The target was a bacterial AtuA-like ferredoxin-fold domain-containing protein.

Target sequence: MRITLMEIAHARSGDKGDASNIGLIAYTNSGYEVLKHCVSKEAVKEHFRLICSGEVERFEVPNLKALNFILHNSLGGGGSESVKTDAQGKTHGQGLLQMEIDLPDGISLSDLLPESRVR

Starting nanobody (VHH), numbered sequentially along the chain: EVQLVESGGRLVRTGGSLRLSCAASGDISRINFVGWFRQAPGKEREVVAEIDISMGSTWHADFVKGRFTISRDNAKNTVYLQMNSLKPEDTAVYYCAAISLFSLDREDVHWGQGTQVTVSS

Backbone model:
Amino acid sequence: MRITLMEIAHARSGDKGDASNIGLIAYTNSGYEVLKHCVSKEAVKEHFRLICSGEVERFEVPNLKALNFILHNSLGGGGSESVKTDAQGKTHGQGLLQMEIDLPDGISLSDLLPESRVR
Amino acid sequence: EVQLVESGGRLVRTGGSLRLSCAASGDISRINFVGWFRQAPGKEREVVAEIDISMGSTWHADFVKGRFTISRDNAKNTVYLQMNSLKPEDTAVYYCAAISLFSLDREDVHWGQGTQVTVSS
């Protein structure tokens, strides 16, 4: 099953120098395990290839159920005119949420959402 | 080191309002975001709202949009969660967390002790 990250996570982003930082926060422990499995630094680098010319680093923040990405040379030096948004007015965090992944076999979307969001 | 103290949780009636506070002290210069999280008995902790400390931009989970508002007071180093139109399903322990995005120490996430919110029907 193919999904966008927005379906199982929230993202936030900020800038420091010519680097961007994106925090990607799963709603559940199961969603966090899926993010760790599917959202590699290589996948994120490819997703942002048009704006990020530098290295992508990935850090795990398990007590938030989050991955933290640093995208080097992704602001003025990476070709984007907007320090905080892309050409469509989205933050880098909102841009990451548009990334698509294939769920591992046997995992459904409802397994990755909190009960408060399951109908 | 960063210290966070939540306050303001109490018993309220359905439809009522509360304001939670998260006061930060210590080495706060490296904090980029503060988030509110909640955990009901037997459930996983879930993110409620988040604020960028420097830019003031906010995010709210869909289940609280229109009812809860995160904000900050820079002079007091305090982040608030204004909670309106409270429902029994909002009953939980509410936590704040301070997050440093560009820290050399990957363990720079600091939690408060939590404050209990109970919404009666």
């Amino acid at each position: 099953m193919r999904i966008t990250l927005m379906e199982i996570a929230h993202a936030r982003s900020g800038d420091k120098g010519d680097a961007s930082n994106i925090g990607l926060i799963a709603y559940t422990n199961s969603g966090y395990e899926v993010l760790k499995h599917c959202v590699s630094k290589e996948a994120v680098k490819e997703h942002f290839r048009l704006i990020c010319s530098g290295e992508v680093e990935r850090f795990e923040v398990p007590n938030l159920k989050a991955l933290n990405f640093i995208l080097h040379n992704s602001l003025g030096g990476g070709g984007s005119e907007s320090v905080k948004t892309d050409a469509q007015g989205k933050t880098h965090g909102q841009g990451l949420l548009q990334m698509e992944i294939d769920l591992p076999d046997g995992i459904s979307l409802s397994d990755l959402l909190p009960e408060s969001r399951v109908r | 080191e960063v210290q966070l103290v939540e306050s303001g949780g109490r018993l309220v009636r359905t439809g009522g309002s509360l304001r939670l506070s998260c006061a930060a002290s210590g080495d706060i210069s490296r904090i980029n975001f503060v988030g509110w999280f909640r955990q009901a008995p037997g459930k996983e902790r879930e993110v409620v709202a988040e604020i960028d400390i420097s830019m003031g931009s906010t995010w709210h989970a869909d289940f609280v949009k229109g009812r809860f508002t995160i904000s900050r007071d820079n002079a007091k180093n305090t982040v608030y969660l204004q909670m309106n139109s409270l429902k029994p399903e909002d009953t939980a322990v509410y936590y704040c967390a301070a997050i440093s995005l560009f820290s050399l120490d990957r363990e720079d996430v600091h939690w408060g002790q939590g404050t209990q919110v109970t919404v009666s029907s």

All structures and binding changes described here were computed predictions, not laboratory measurements.

## Round 1: Ile99→Pro

Ile99→Pro, in CDR3, ranked lower than the starting design, which remained the reference. The isoleucine had rested against target Arg12 and Leu64, whereas the proline variant could not be placed reliably on the target. Proline restricts the backbone and lacks an amide hydrogen, so it may have distorted the start of the loop.

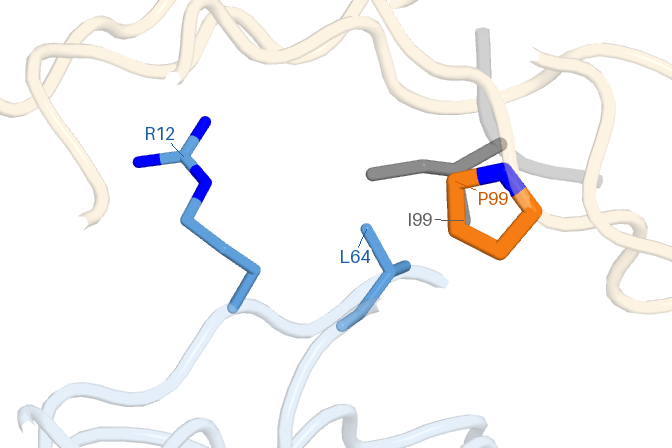
Ile99→Pro beside target Arg12 and Leu64, with the old side chain in gray, the new one in orange and target residues in blue. Throughout, dashed lines are the polar contacts of just the one model drawn; the text follows the consensus of the predictions, so the two can differ.

## Round 2: Ala97→Phe

At the base of CDR3, Ala97→Phe was predicted to diminish binding and was dropped. The alanine had no consistent target contact, and the variant had no dependable binding mode, so contacts did not explain the result. The large ring may simply have lacked room.

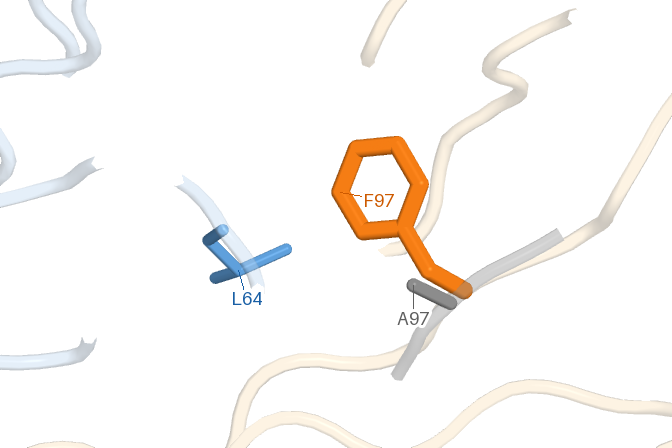
Ala97→Phe near target Leu64, with the variant overlaid on the earlier design's pose.

## Round 3: Leu101→Gln and Val109→Glu

The CDR3 pair Leu101→Gln and Val109→Glu ranked about level with the reference and was not kept. Leu101 had leaned against target Asn21 and hydrogen-bonded to it through its backbone, while glutamine only grazed target Gly14 and Asn21. Binder position 109 exchanged target Leu64 for Asn63, a plausible partner for a polar side chain. The effects may have been small or may have cancelled.

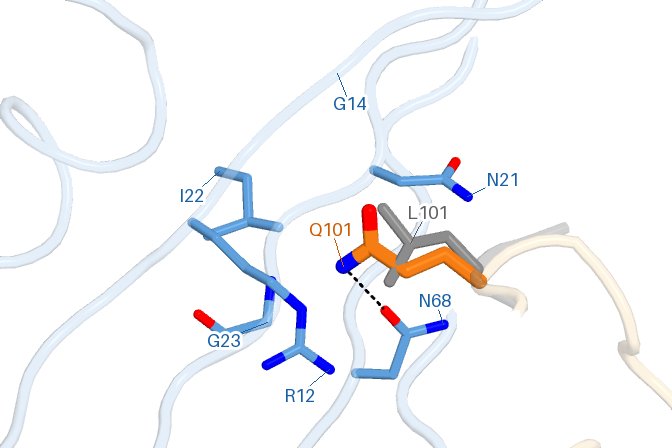
Leu101→Gln with target residues including Arg12, Gly14, Asn21 and Asn68.

## Round 4: Ile99→Leu

Ile99→Leu gave a poorer predicted binder, so the reference stood. Isoleucine's contacts with target Arg12 and Leu64 gave way to an uncertain placement of the whole nanobody. Leucine is just as large and similarly hydrophobic but branches farther from the backbone, which suggested that shape mattered here.

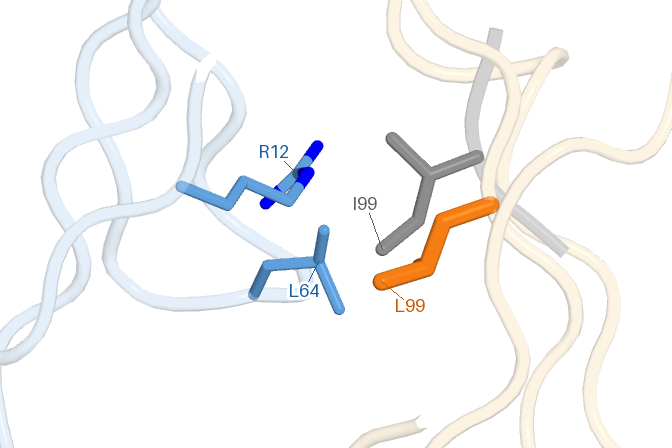
Ile99→Leu next to target Arg12 and Leu64.

## Round 5: Leu104→Ser and Arg106→Gly

With Leu104→Ser and Arg106→Gly in CDR3, the nanobody was predicted to bind more tightly and became the reference. Arg106 had lain against target Phe59, whereas the glycine's backbone hydrogen-bonded to target Asn21 and Asn68. Neither leucine nor serine at binder position 104 held a steady contact. Glycine's flexibility may have let the loop approach the target's strands, although the two substitutions were not tested separately.

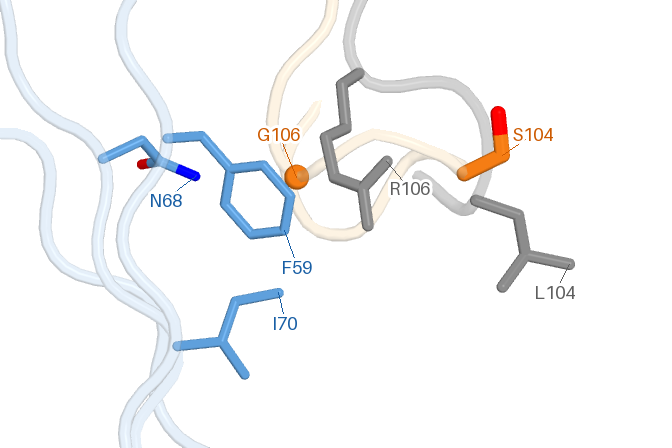
Arg106→Gly and Leu104→Ser near target Phe59, Asn68 and Ile70, with the old binder overlaid on the new pose.

## Round 6: Ile99→Ser and Gly106→Glu

Ile99→Ser with Gly106→Glu was predicted to boost binding, and both were carried forward. Ser99 hydrogen-bonded to target Arg12, which isoleucine had only rested against. Binder position 106 left target Asn21 and Asn68 to settle against Pro62 and Asn63, with hydrogen bonds involving both its own backbone and that of Asn63.

The pose shifted too. Binder Glu44 gained a salt bridge to target Lys65, binder Glu50 regained close contact with target Arg12, and the backbone of binder Leu101 bonded to target Asn21 again. In exchange, binder Trp59 lost its hydrogen bond to target His10, and binder Phe102 left target Gly14 and Asp15. Better polar pairing probably helped, but neither substitution could be credited alone.

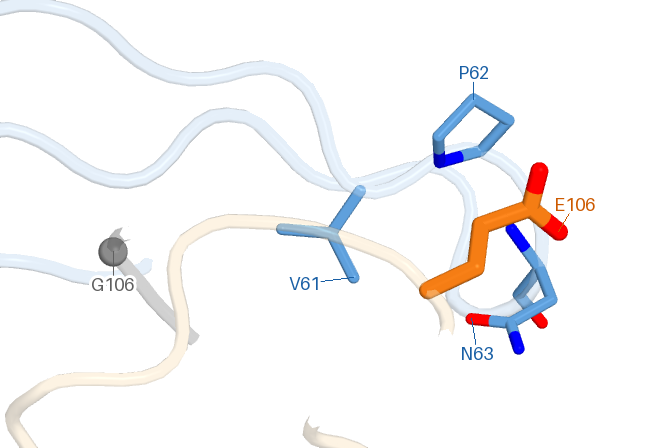
Gly106→Glu beside target Val61, Pro62 and Asn63, with the old binder overlaid on the new pose.

## Round 7: Asp105→Thr and Glu106→Arg

The CDR3 combination of Asp105→Thr and Glu106→Arg ranked lower and was set aside. Asp105 had brushed target Glu60 and Val61, while threonine found no lasting partner. Arg106 only skimmed target Pro62 and Asn63, without glutamate's hydrogen bonds. In the binder's framework, Trp111 lost contact with target Asn63 and Phe63 gained contact with target Ser116. A looser fit around target Asn63 was a plausible cause.

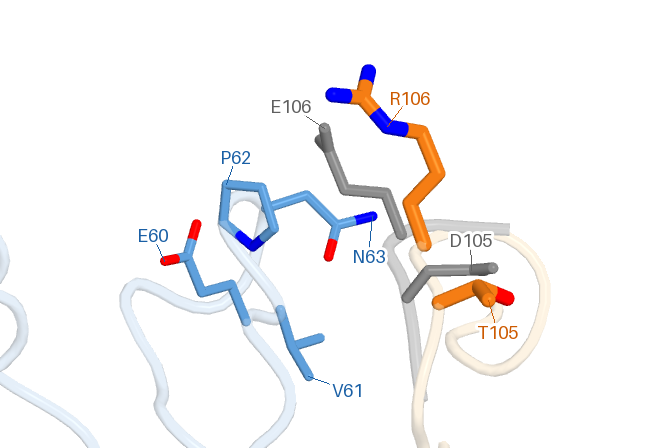
Glu106→Arg and Asp105→Thr along target Glu60, Val61, Pro62 and Asn63.

## Round 8: Ser104→Leu and Glu106→Gly

A variant carrying Ser104→Leu and Glu106→Gly was predicted to bind more weakly, leaving the reference unchanged. Serine and leucine both sat against target Phe59. Glycine kept a backbone hydrogen bond to target Asn63 but lost glutamate's other contacts with Pro62 and Asn63, and binder Trp111 again parted from that asparagine. This hinted that the glutamate side chain was useful in this pose.

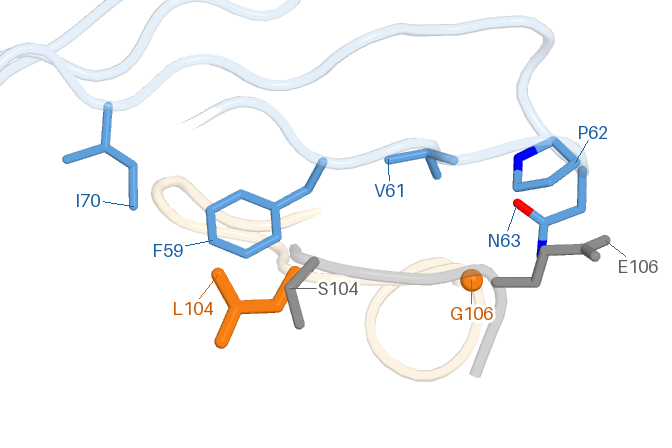
Glu106→Gly and Ser104→Leu with target residues including Phe59, Pro62 and Asn63.

## Round 9: Glu50→Met and Phe102→Leu

Glu50→Met in CDR2, together with Phe102→Leu in CDR3, ranked far lower and was discarded. Glu50 had formed a salt bridge with target Arg12 and a hydrogen bond with His10, while Phe102 had lain against target Lys16 and Asn21. No trustworthy complex emerged for the variant. Losing the negative charge, the broad aromatic face or both could have been responsible.

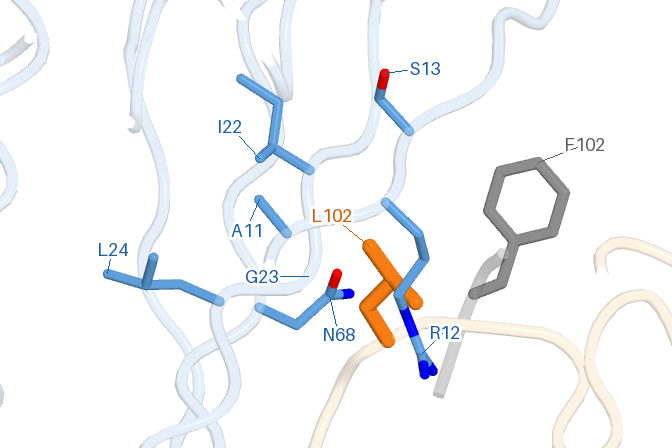
Phe102→Leu overlaid on the earlier design's pose, with target residues including Arg12, Ser13, Ile22 and Asn68.

## Round 10: Ser99→Leu and Glu106→Gly

Pairing Ser99→Leu with Glu106→Gly produced a much poorer predicted binder, and neither was kept. The hydroxyl available to target Arg12 and the side chain against target Pro62 and Asn63 were both gone, and the binding mode became uncertain. Gly106 had accompanied a smaller drop in round 8, which cast suspicion on Leu99, though those variants also differed at position 104.

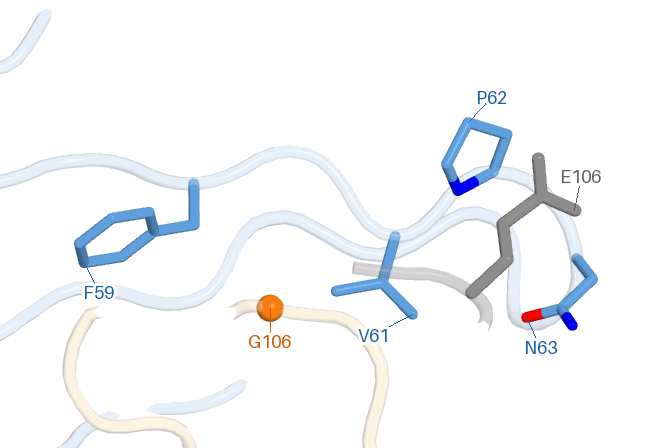
Glu106→Gly overlaid on the earlier design's pose, near target Phe59, Val61, Pro62 and Asn63.

## Round 11: Glu50→Leu and Trp59→Tyr

In CDR2, Glu50→Leu and Trp59→Tyr were predicted to diminish binding sharply, so the reference held. Glu50 had engaged target His10 and Arg12, and Trp59 had rested on target His10 and Tyr27. The variant's contacts could not be assigned reliably. Leucine cannot form a salt bridge and tyrosine offers a smaller ring system, so both may have eroded the same patch.

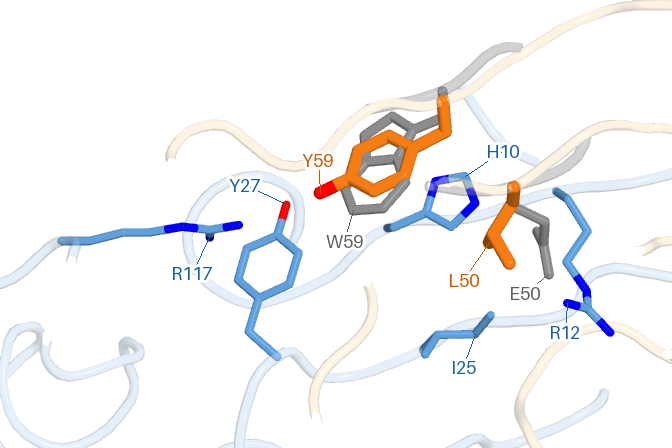
Trp59→Tyr and Glu50→Leu overlaid on the earlier design's pose, with target residues including His10, Arg12 and Tyr27.

## Round 12: Phe33→Trp and Glu106→Val

Combining Phe33→Trp in CDR1 with Glu106→Val gave a design that ranked far lower and went no further. Phe33 had sat against target Arg12, and Glu106 against target Pro62 and Asn63. With no convincing placement for the variant, the explanation was tentative: tryptophan may have crowded the arginine, or valine may have disturbed the hydrogen bonding to the asparagine.

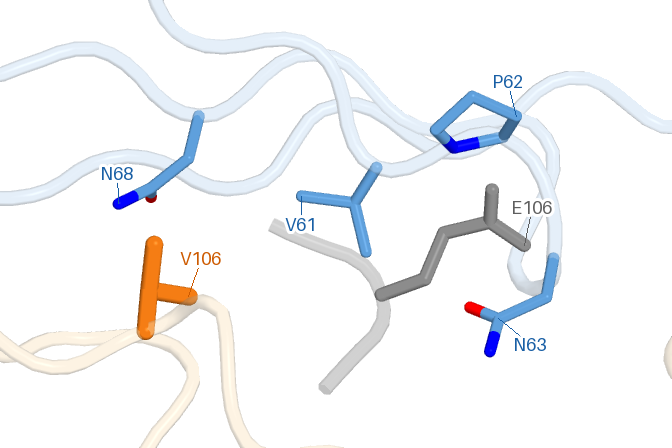
Glu106→Val overlaid on the earlier design's pose, beside target Val61, Pro62, Asn63 and Asn68.

## Round 13: Phe33→Gln and Glu50→Leu

With Phe33→Gln and Glu50→Leu, the nanobody was predicted to bind much more weakly, and the reference stayed. Both original residues had met target Arg12, supplying the aromatic surface and opposite charge that suit arginine. Removing them together may explain why the variant found no well-defined position on the target.

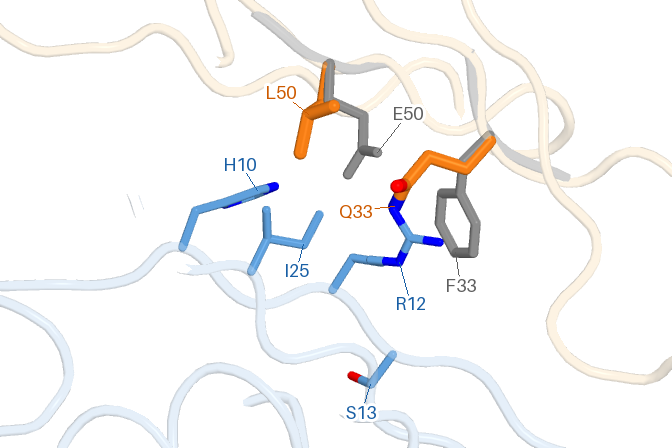
Glu50→Leu and Phe33→Gln overlaid on the earlier design's pose, near target His10, Arg12, Ser13 and Ile25.

## Round 14: Phe102→Arg and Ser103→Asn

The adjacent CDR3 substitutions Phe102→Arg and Ser103→Asn made a far poorer predicted binder and were dropped. Phe102 had contacted target Lys16 and Asn21, and the Ser103 backbone had hydrogen-bonded to target Asn68. The new complex was too uncertain to interpret, although a positive arginine near the target's lysine could have been unfavorable.

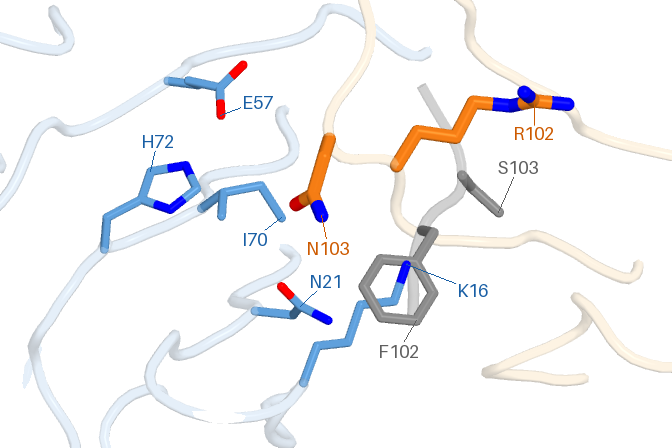
Phe102→Arg and Ser103→Asn with target residues including Lys16, Asn21 and Ile70.

## Round 15: Phe33→Asn and Ser99→Leu

Phe33→Asn plus Ser99→Leu ranked far lower than the reference and was not adopted. Target Arg12 had been touching the phenylalanine and hydrogen-bonding to the serine, and no reliable arrangement replaced this one. Asparagine lacks the ring and leucine lacks the hydroxyl, so either could have left that arginine less well accommodated.

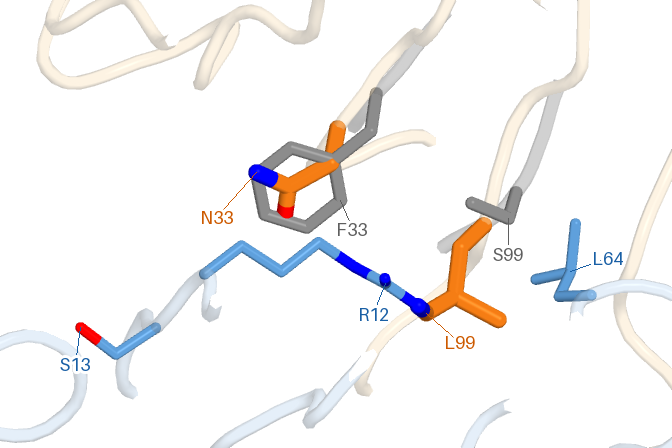
Ser99→Leu and Phe33→Asn around target Arg12, Ser13 and Leu64.

## Round 16: Ser103→Thr

On its own, Ser103→Thr in CDR3 gave a better predicted binder, which became the reference. Threonine preserved the backbone hydrogen bond to target Asn68 and added contact with target Val61, while binder Val109 gained contact with target Asn63. The extra methyl group probably supplied a small nonpolar surface suited to the target's valine.

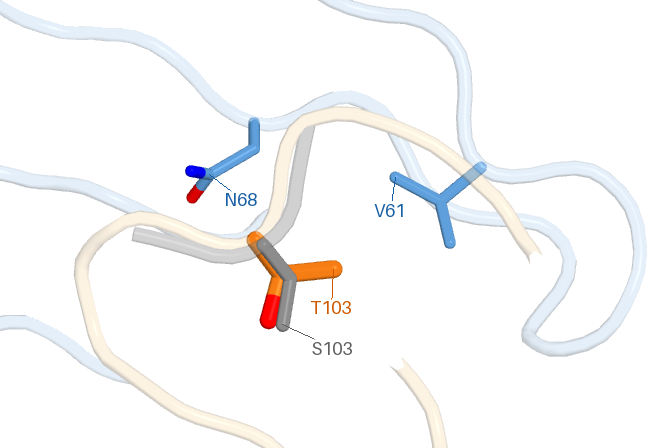
Ser103→Thr beside target Val61 and Asn68.

## Round 17: Glu50→Gly and Phe102→Val

Glu50→Gly with Phe102→Val was predicted to diminish binding greatly, and neither was retained. Glycine removed the carboxylate that had paired with target His10 and Arg12. Valine was probably too short to replace a ring that had reached target Lys16, Asn21 and Ile70. The variant could not be positioned with any certainty, and the two effects could not be separated.

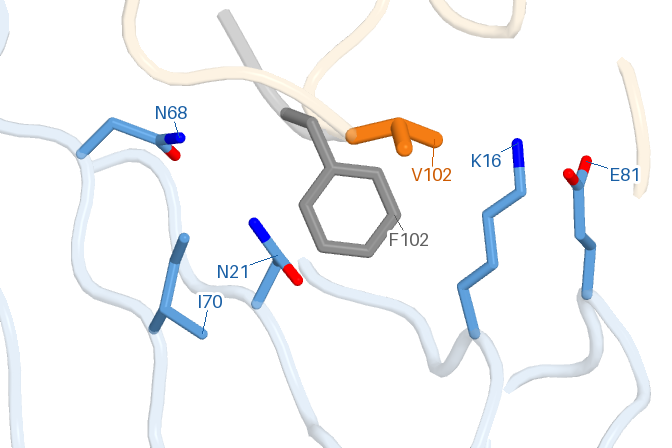
Phe102→Val overlaid on the earlier design's pose, with target residues including Lys16, Asn21 and Ile70.

## Round 18: Ser99→Arg and Ser104→Asn

The variant with Ser99→Arg and Ser104→Asn ranked far lower, leaving the reference in place. Ser99 had hydrogen-bonded to target Arg12, and Ser104 had touched target Phe59. The variant's binding mode was unresolved, but a bulky positive side chain beside the target's arginine was a plausible source of crowding and repulsion.

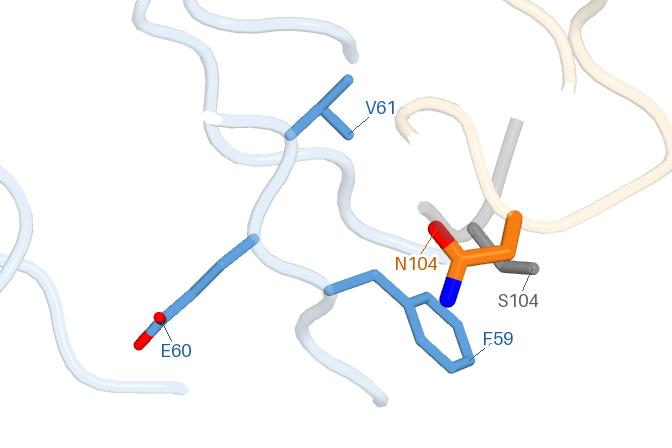
Ser104→Asn overlaid on the earlier design's pose, near target Phe59, Glu60 and Val61.

## The resulting design

The best design overall came from round 16 and differed from the start by Ile99→Ser, Ser103→Thr, Leu104→Ser and Arg106→Glu. It ranked far higher than the start, with a moderately confident predicted interface.

Final sequence: EVQLVESGGRLVRTGGSLRLSCAASGDISRINFVGWFRQAPGKEREVVAEIDISMGSTWHADFVKGRFTISRDNAKNTVYLQMNSLKPEDTAVYYCAASSLFTSDEEDVHWGQGTQVTVSS

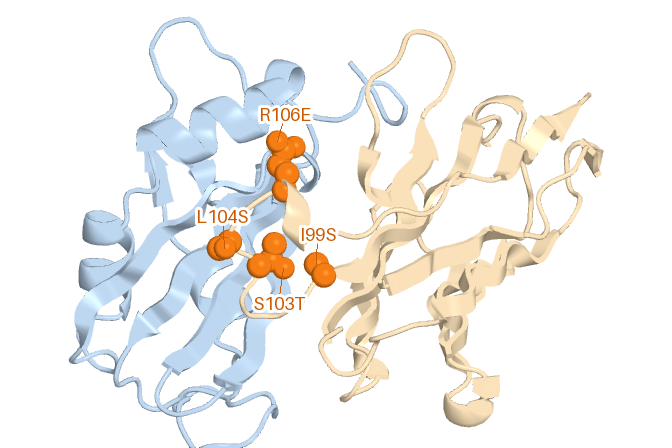
The whole final complex, with the target in pale blue, the binder in pale orange and side chains that differ from the start as orange spheres.

The predictions favored surrounding target Arg12 with an aromatic ring at binder position 33, a carboxylate at 50 and a small hydroxyl side chain at 99. In CDR3, they favored phenylalanine at 102 against target Lys16, Asn21 and Ile70, threonine at 103 against target Val61, and glutamate at 106 against target Pro62 and Asn63. Of these preferences, only threonine's was isolated by a single substitution.

Supporting contacts came from binder Trp59 against target His10 and Tyr27, binder Leu101 with backbone bonds to target Asn21 and Asn68, and binder Glu44 paired with target Lys65. The binder's hydrophobic Phe37, Val109 and Trp111 gathered around target Leu64.

The predictions disfavored phenylalanine at binder position 97 and proline or leucine at 99. They also ran strongly against every pair that replaced the binder's Phe33, Glu50, Ser99 or Phe102, including those that put arginine near the target's positive Arg12 or Lys16.